Side-chain changes in a minibinder against Actinomyces immunity protein 50

A tyrosine forms the very end of the target chain, closing a stretch that runs from a strand into a short helix. The target was immunity protein 50 of a polymorphic toxin system from Actinomyces, and the binder was a 94-residue miniprotein. All structures and binding effects described here were computed, not measured.

Target sequence: MTRPKIEDERAGPPPGGVDLSTVRGMEELDGVFPGKSLDRSRILDTTVELDYRSGAVVLRLSVLGVPETRPPWWEEHCNGLSMSLSYQGDVWIRAESDGTGDDLALRSSADGGVAMVLASRGSRIRVRASACVLRGFEPMLYGSSCYAY

Starting binder sequence: MNLQDKVVLEDKKEFLEKMKEVLESGDLEEFKEYLEKMKENKGYKPLPGSLVNEEEEKELRKAVEKFKKGVSTEDLEEAIDILEKIIKDMEEQQ

Computed backbone of the complex, before any changes:
């Protein structure tokens, strides 16, 4: 018996970046994410929220970094961005307690919809929906409490 | 040290360097105005700092607020001393 073959990688972006190409409405952020790729080392925080009224699932990302070419809406002292991605239309969500590692993946589904997987702290959240839309974003100054006094 | 803690520590070090520069330049009123402008920045988001001692943070807050009221070198020096201790304590926890 030969050893089990190396893990069969599915189609998708190489390691090192979260593929943002499935997110609609990203035009104002083109300069912030070159190649529609988010470097995983820039992710400060991720949260998933349920919007009961719309049935959407919102992925909220706190992202570190100043774009090389600042968009007109960028504020001078900001060092990052908060952004919200709404998964909407025929939404399905599943949470499991057997996840491994920490990772975030966004992809197309074979049926023409979109999917998201967030793995964190031994848990895994999977979402499928018809579409993923940038709901909003805001330049941020991530830091300590020193400037809040 | 995770990314959030690194950002928090680096931000405190940058704040310390800024306070020391202000002490040398004597531009104390300009620094007060800067602090008030930054406090009004709606995009400012403090990160949870797992290495931060809450009592020391409270002391720093009081010292900075006192500086903003009186705008004196003595009050700025006190804030500097407190922040130096905070940074040292955070680094020793790692």
């Amino acid at each position: 018996m030969t050893r089990p073959k190396i893990e069969d990688e599915r189609a998708g972006p190489p390691p090192g970046g979260v593929d943002l190409s499935t997110v609609r409405g990203m035009e104002e952020l083109d300069g912030v994410f070159p190649g529609k790729s988010l470097d995983r080392s820039r992710i400060l925080d991720t949260t998933v929220e349920l919007d009961y009224r719309s049935g959407a699932v919102v992925l909220r990302l706190s992202v570190l970094g100043v774009p090389e070419t600042r968009p007109p809406w960028w504020e001078e002292h900001c060092n990052g961005l908060s952004m919200s991605l709404s998964y909407q239309g025929d939404v399905w969500i599943r949470a499991e307690s057997d996840g491994t590692g920490d990772d975030l993946a966004l992809r197309s589904s074979a049926d023409g919809g979109v999917a998201m997987v967030l793995a964190s702290r031994g848990s895994r959240i999977r979402v499928r929906a018809s579409a993923c839309v940038l709901r909003g974003f805001e330049p941020m100054l991530y830091g300590s409490s020193c400037y809040a006094y | 040290m995770n990314l959030q803690d690194k950002v928090v520590l680096e931000d405190k070090k940058e704040f310390l360097e800024k306070m020391k520069e202000v002490l040398e330049s004597g531009d104390l009123e300009e620094f007060k105005e800067y602090l008030e402008k930054m406090k009004e920045n709606k995009g400012y988001k403090p990160l949870p700092g797992s290495l931060v001692n809450e009592e020391e943070e409270k002391e720093l807050r009081k010292a900075v607020e006192k500086f903003k009221k009186g705008v004196s070198t003595e009050d700025l020096e006190e804030a500097i001393d407190i922040l130096e201790k905070i940074i040292k304590d955070m680094e020793e926890q790692q």

Each round altered the baseline, meaning the best design up to that point. All changes were made in the binder.

Round 1. Owing to K45->E, L47->F and K68->I, the predicted complex weakened sharply. The variant could not be placed reliably, and the baseline stayed. Binder K45 and L47 had paired their backbones with target L141 and G143 while resting against Y142, and binder K68 had hydrogen-bonded to the backbone of target Y149. Isoleucine has no side-chain donor for that bond, but no single cause was isolated.

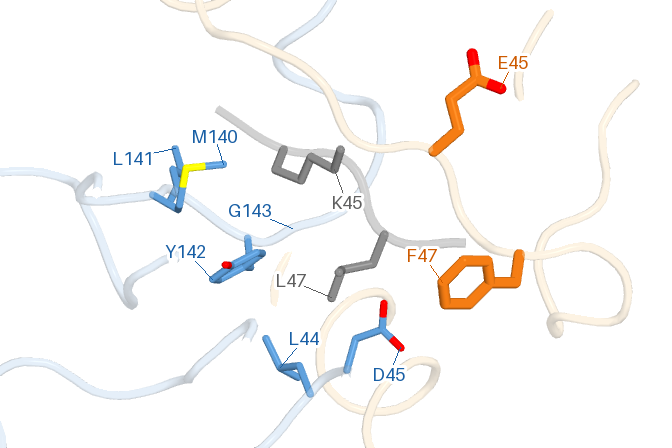
K45->E and L47->F are overlaid on the earlier pose near target L44 and M140 to G143, with old side chains gray, new ones orange and target residues blue. In every panel, a dashed line is a polar contact in that particular model; only those that persist from model to model count as bonds in the text.

Round 2. The combination of F15->M, Y44->E, E57->D and R61->M was a large predicted loss for binding and was discarded. No dependable pose emerged. Binder F15 and Y44 had both lain against target Y147, and binder E57 and R61 had engaged target Y149. Losing the aromatic rings, and placing a charge where Y44 had met target L141 and A148, may have spoiled a largely nonpolar patch.

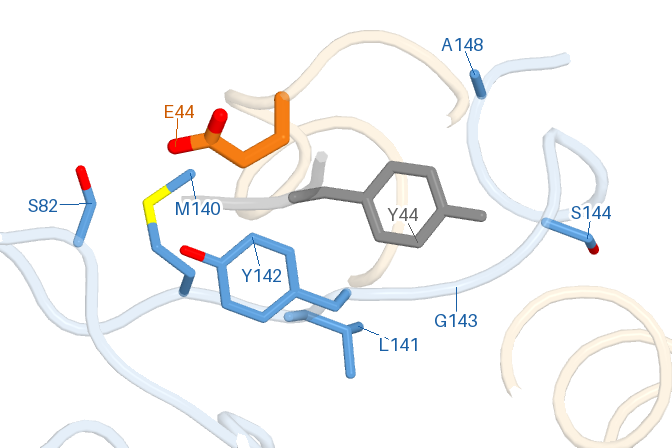
Y44->E is overlaid on the earlier pose near target L141, G143, S144 and A148.

Round 3. With K12->E, F15->A and K45->W engineered into the binder, the target was predicted to find it a far looser partner. The binding geometry was unresolved, and the baseline stood. Binder K12 had touched target S144, F15 had covered C146 and Y147, and K45 had lain along M140 and Y142. The charge reversal, the lost ring or the added bulk could each have contributed.

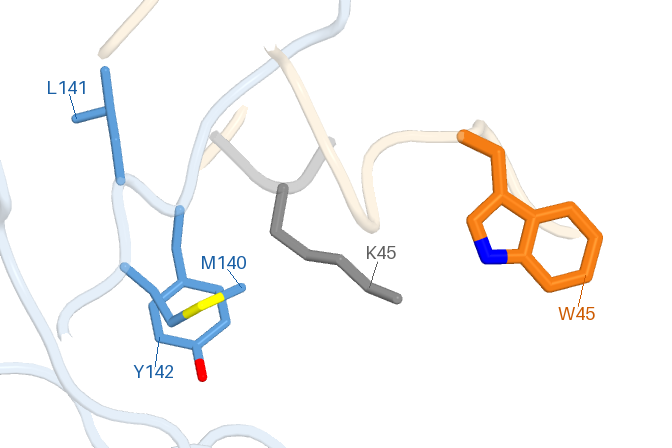
K45->W is overlaid on the earlier pose beside target M140, L141 and Y142.

Round 4. The predicted effect of L3->I, Y34->R and R61->L on binding was strongly negative, and none was kept. The variant had no credible placement. The original residues had contacted target L44, Y147 and Y149, respectively, so separate parts of the interface were disturbed at once.

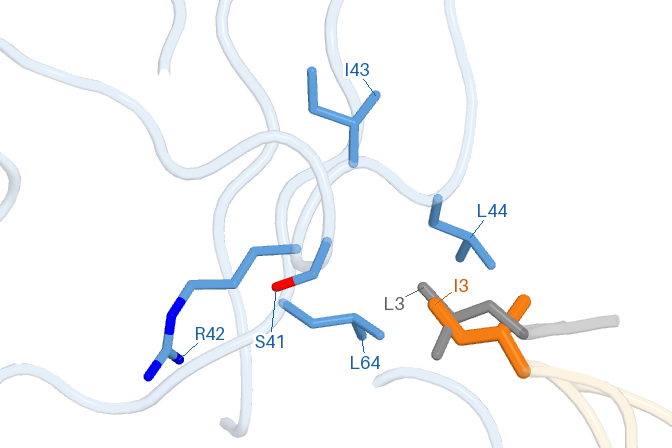
L3->I is shown near target R42, L44 and L64.

Round 5. Applied to this binder, Q4->R, L35->I and G43->H were predicted to be beneficial for binding, and the variant became the baseline. In helix 1, R4 kept the hydrogen bond to the target L44 backbone and added a salt bridge to D45. The loop glycine had offered only backbone pairing with target L141. H43 preserved this, contacted E75, C78 and E138 to M140, and hydrogen-bonded to the P139 backbone. Binder I35 lost touch with target Y147, while binder Y34 gained a hydrogen bond to it. The broader interface plausibly accounted for the result.

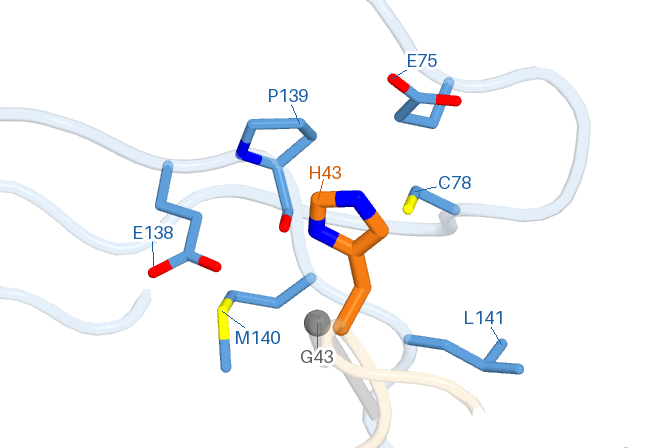
G43->H is shown among target E75, C78 and E138 to L141.

Round 6. When K39->H, P48->K, R61->K and E65->I were made, predicted recognition of the target improved, and all were carried forward. In helix 2, H39 exchanged the lysine's contacts with target Y149 for packing against A148 and a hydrogen bond to the Y147 backbone. Binder K61 still lay against target Y149, I65 only grazed it, and K48 made no lasting contact. Binder Y34 lost its new hydrogen bond. These shifts did not clearly explain the gain.

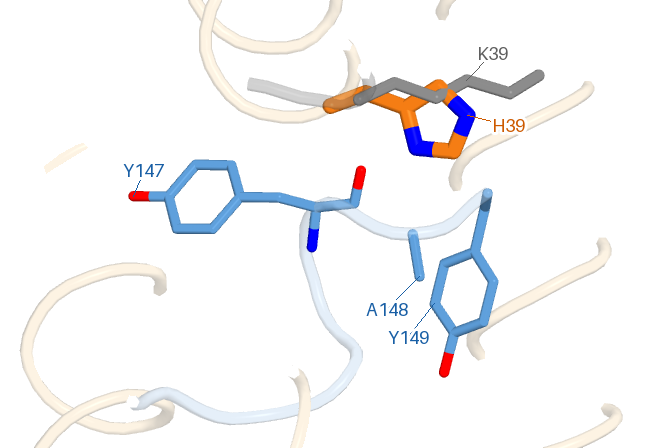
K39->H is shown beside target Y147, A148 and Y149.

Round 7. Owing to V7->I, D11->E, L60->I and K61->R, the modelled complex weakened greatly. No trustworthy pose was found, and the baseline held. Binder V7 had touched target L64, and L60 and K61 had met target Y149. Binder D11 had sat against target G143 and hydrogen-bonded to S144, where a longer glutamate may have lacked room.

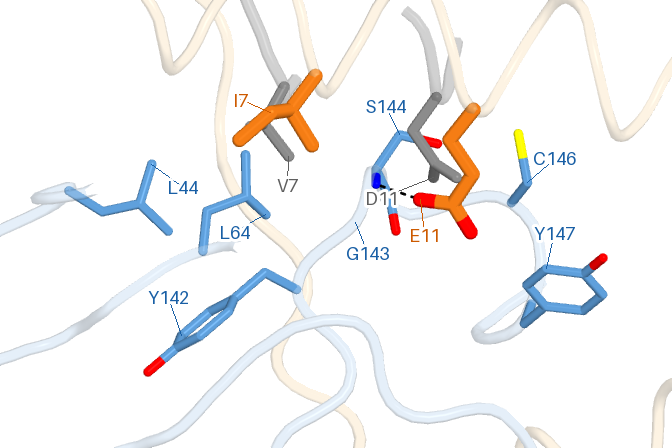
D11->E and V7->I are shown near target L64, Y142, G143 and S144.

Round 8. The pairing of D11->S and V22->A was a predicted gain for binding and formed the new baseline. S11 retained the aspartate's contacts with target G143 and S144, while position 22 remained away from the interface. Binder E14 and N41 gained hydrogen bonds to target Y147 and H77, respectively, and the bond from binder H39 moved to the target A148 backbone, although some other contacts lapsed. A small, neutral hydroxyl may have suited this close approach, but the serine was not tested alone.

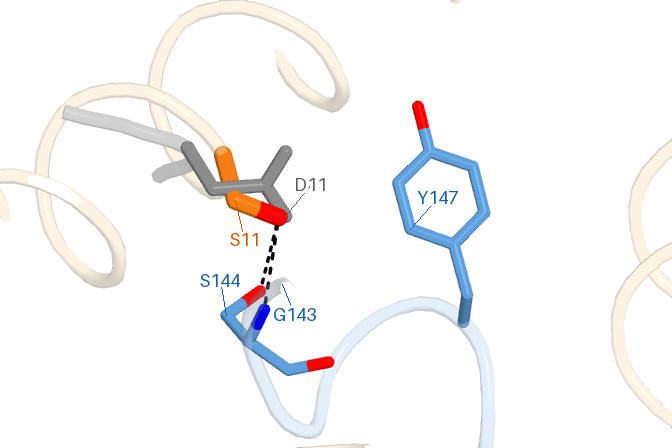
D11->S is shown with target G143, S144 and Y147.

Round 9. With Y34->E, H39->K and P46->A built in, the target was predicted to find the binder an essentially unchanged partner, so the baseline was retained. Binder E34 scarcely reached target Y147, and A46 lost the proline's contact with target A148. Binder K39 gave up the hydrogen bond to target A148 but packed against both A148 and Y149. The bonds from binder E14 and N41 also disappeared, so the contacts suggested a greater cost than was computed.

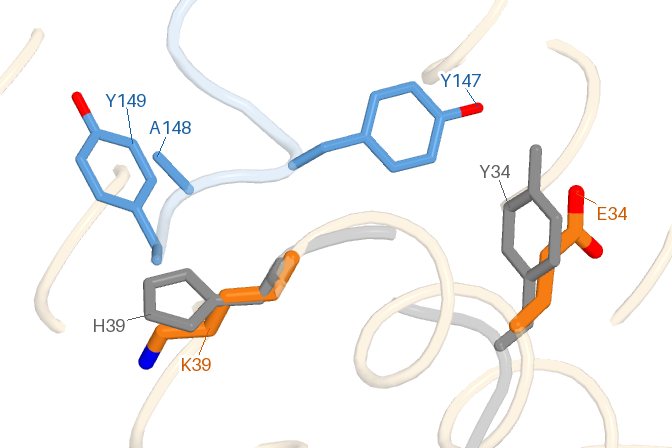
H39->K and Y34->E are shown near target Y147, A148 and Y149.

Round 10. The computed effect of K12->R, K45->W and L47->I on binding was negative, and the variant was set aside. Backbone pairing survived, but binder R12 lost target C146, W45 lost M140, and I47 lost both L44 and Y142. Pairing alone apparently did not make up for the missing side-chain packing.

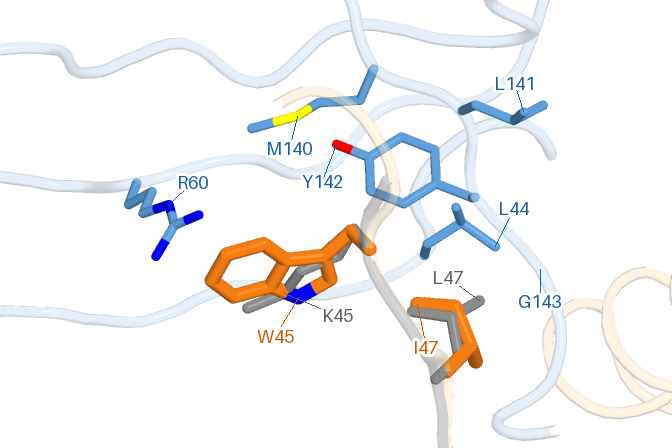
K45->W and L47->I are shown near target L44 and M140 to G143.

Round 11. Applied together, H43->K and L47->Q were predicted to be detrimental to binding and were not adopted. Binder K43 formed salt bridges with target E75 and E138 but surrendered the histidine's contacts with C78 and P139. Binder Q47 kept target Y142 and lost L44. The new charge pairs, probably exposed to water, seemed not to offset the lost fit.

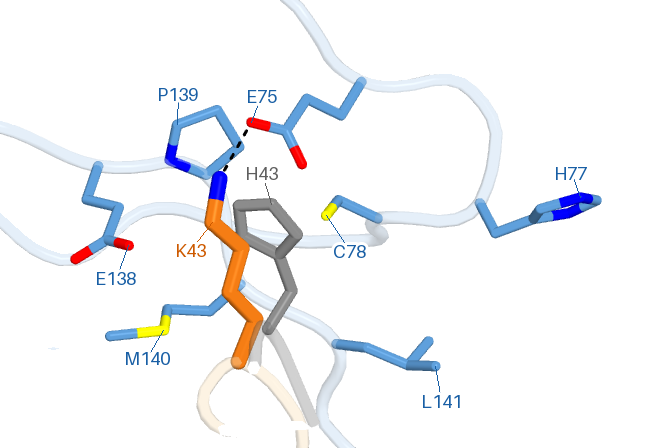
H43->K is shown near target E75, C78, E138 and P139.

Round 12. When R4->E, H39->E, H43->N and D89->E were made, predicted recognition deteriorated, leaving the baseline in place. Binder E4 lost the bonds to target L44 and D45, as might be expected of an acid near an aspartate. Binder E39 lost the bond to target A148. Binder N43 reproduced the histidine's hydrogen bonds and touched target M140, but no longer reached E75 or C78. Position 89 lay outside the interface.

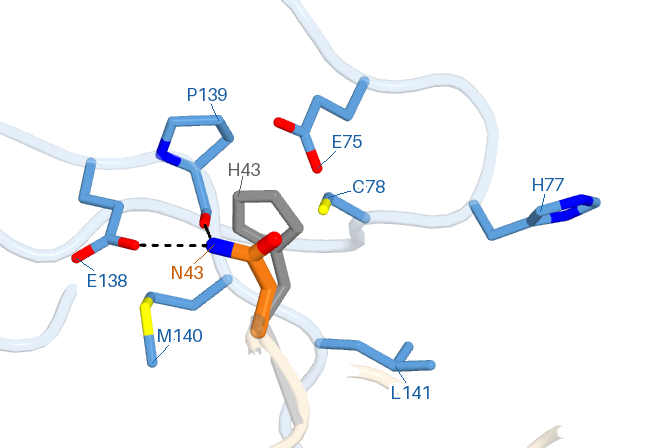
H43->N is shown near target E75, C78 and E138 to L141.

Round 13. Owing to F15->A, H39->A, E57->F and L60->Y, the predicted complex weakened markedly, and the changes were dropped. Binder F57 could not reproduce the glutamate's hydrogen bonds to target S145 and Y149, and A39 only brushed target A148. Binder A15 still touched target C146 and Y147, though with a much smaller side chain. A new bond from binder Y60 to the target C146 backbone evidently did not compensate.

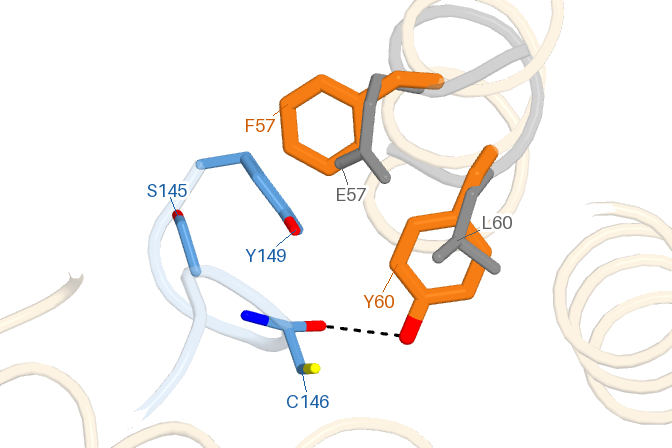
L60->Y and E57->F are shown beside target S145, C146 and Y149.

Round 14. The combination of L47->I and K61->E was a predicted loss for binding, and the baseline remained. Binder E61 still rested against target Y149, whereas I47 again kept its backbone bond but lost target L44 and Y142. Branching close to the backbone probably denied isoleucine the reach of leucine, although the charge reversal at 61 may also have mattered.

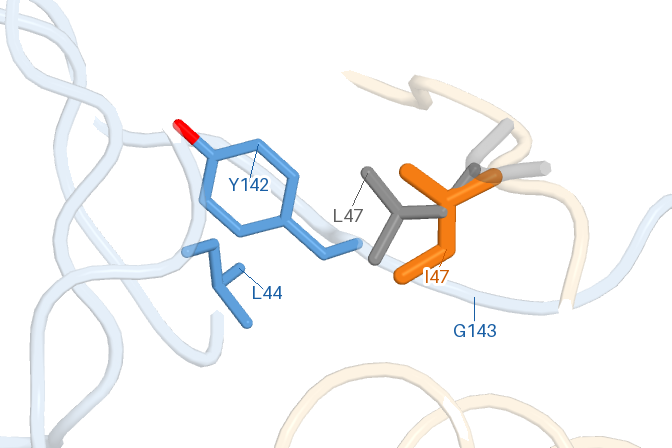
L47->I is shown near target L44, Y142 and G143.

Round 15. With N41->P, K45->Q and L60->D introduced, the target was predicted to find the binder a much looser partner. The variant could not be positioned with confidence and was rejected. Proline lacks the amide through which binder N41 could bond to target H77. Glutamine shortened the side chain that had lain along target M140 and Y142, and aspartate put a charge where leucine had met target Y149.

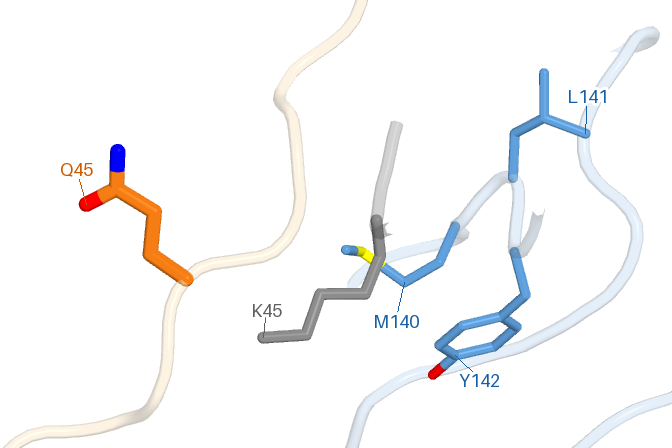
K45->Q is overlaid on the earlier pose beside target M140, L141 and Y142.

Round 16. The predicted effect of E14->S, N41->T, P46->A and L83->F on binding was strongly negative, so the baseline was unchanged. The shorter binder residues S14 and T41 lost the hydrogen bonds to target Y147 and H77, and A46 shifted from target A148 to S145. Binder F83 gained packing against target C146, but the R4 salt bridge and a bond from S11 vanished. Round 9 had tolerated P46->A and the loss of the E14 and N41 bonds, so those alone did not explain the decline.

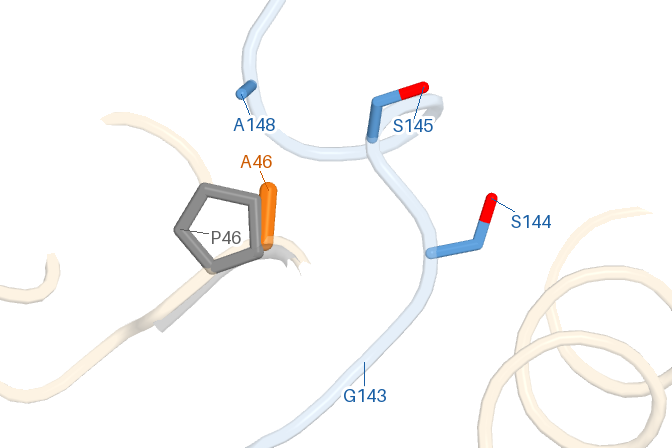
P46->A is shown near target G143, S144, S145 and A148.

The best design was that of round 8, carrying Q4->R, D11->S, V22->A, L35->I, K39->H, G43->H, P48->K, R61->K and E65->I. It was predicted to bind far better than the starting design, with a confidently modelled interface.

Final binder sequence: MNLRDKVVLESKKEFLEKMKEALESGDLEEFKEYIEKMHENKHYKPLKGSLVNEEEEKELKKAVIKFKKGVSTEDLEEAIDILEKIIKDMEEQQ

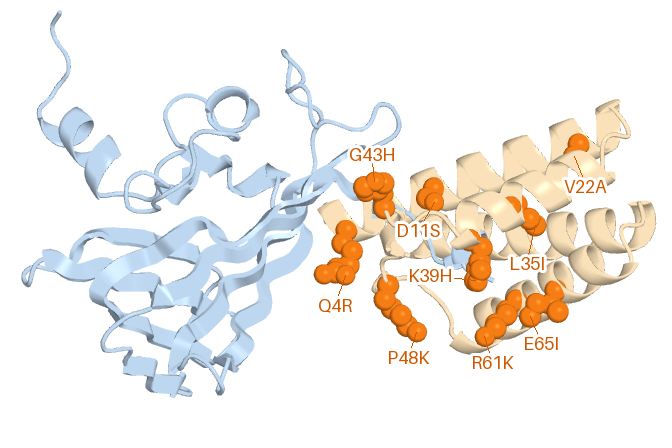
The final complex is shown with the target pale blue, the binder pale orange and side chains differing from the start as orange spheres.

Because changes always came in groups, preferences at single positions remained inferences. The predictions favored a binder whose residues 43 to 47 paired with the backbone of target L141 to G143. That segment was best furnished with histidine at 43 for the patch around target E75, C78 and E138, tyrosine at 44 against L141 and Y147, lysine at 45 along M140 and Y142, and leucine at 47 between L44 and Y142.

On helix 1, the predictions favored arginine at 4 for target D45, a small hydrogen-bonding residue at 11 for S144, and phenylalanine at 15 for C146 and Y147. Target Y149 was best held by binder E57 and K68 as hydrogen-bond partners, with L60, K61 and V64 packed against it. Position 39 appeared to accept histidine or lysine. The predictions disfavored variants that replaced binder K45 or L47, removed the ring at 15 or 44, put an acid at 4 or 60, or traded close packing for salt bridges.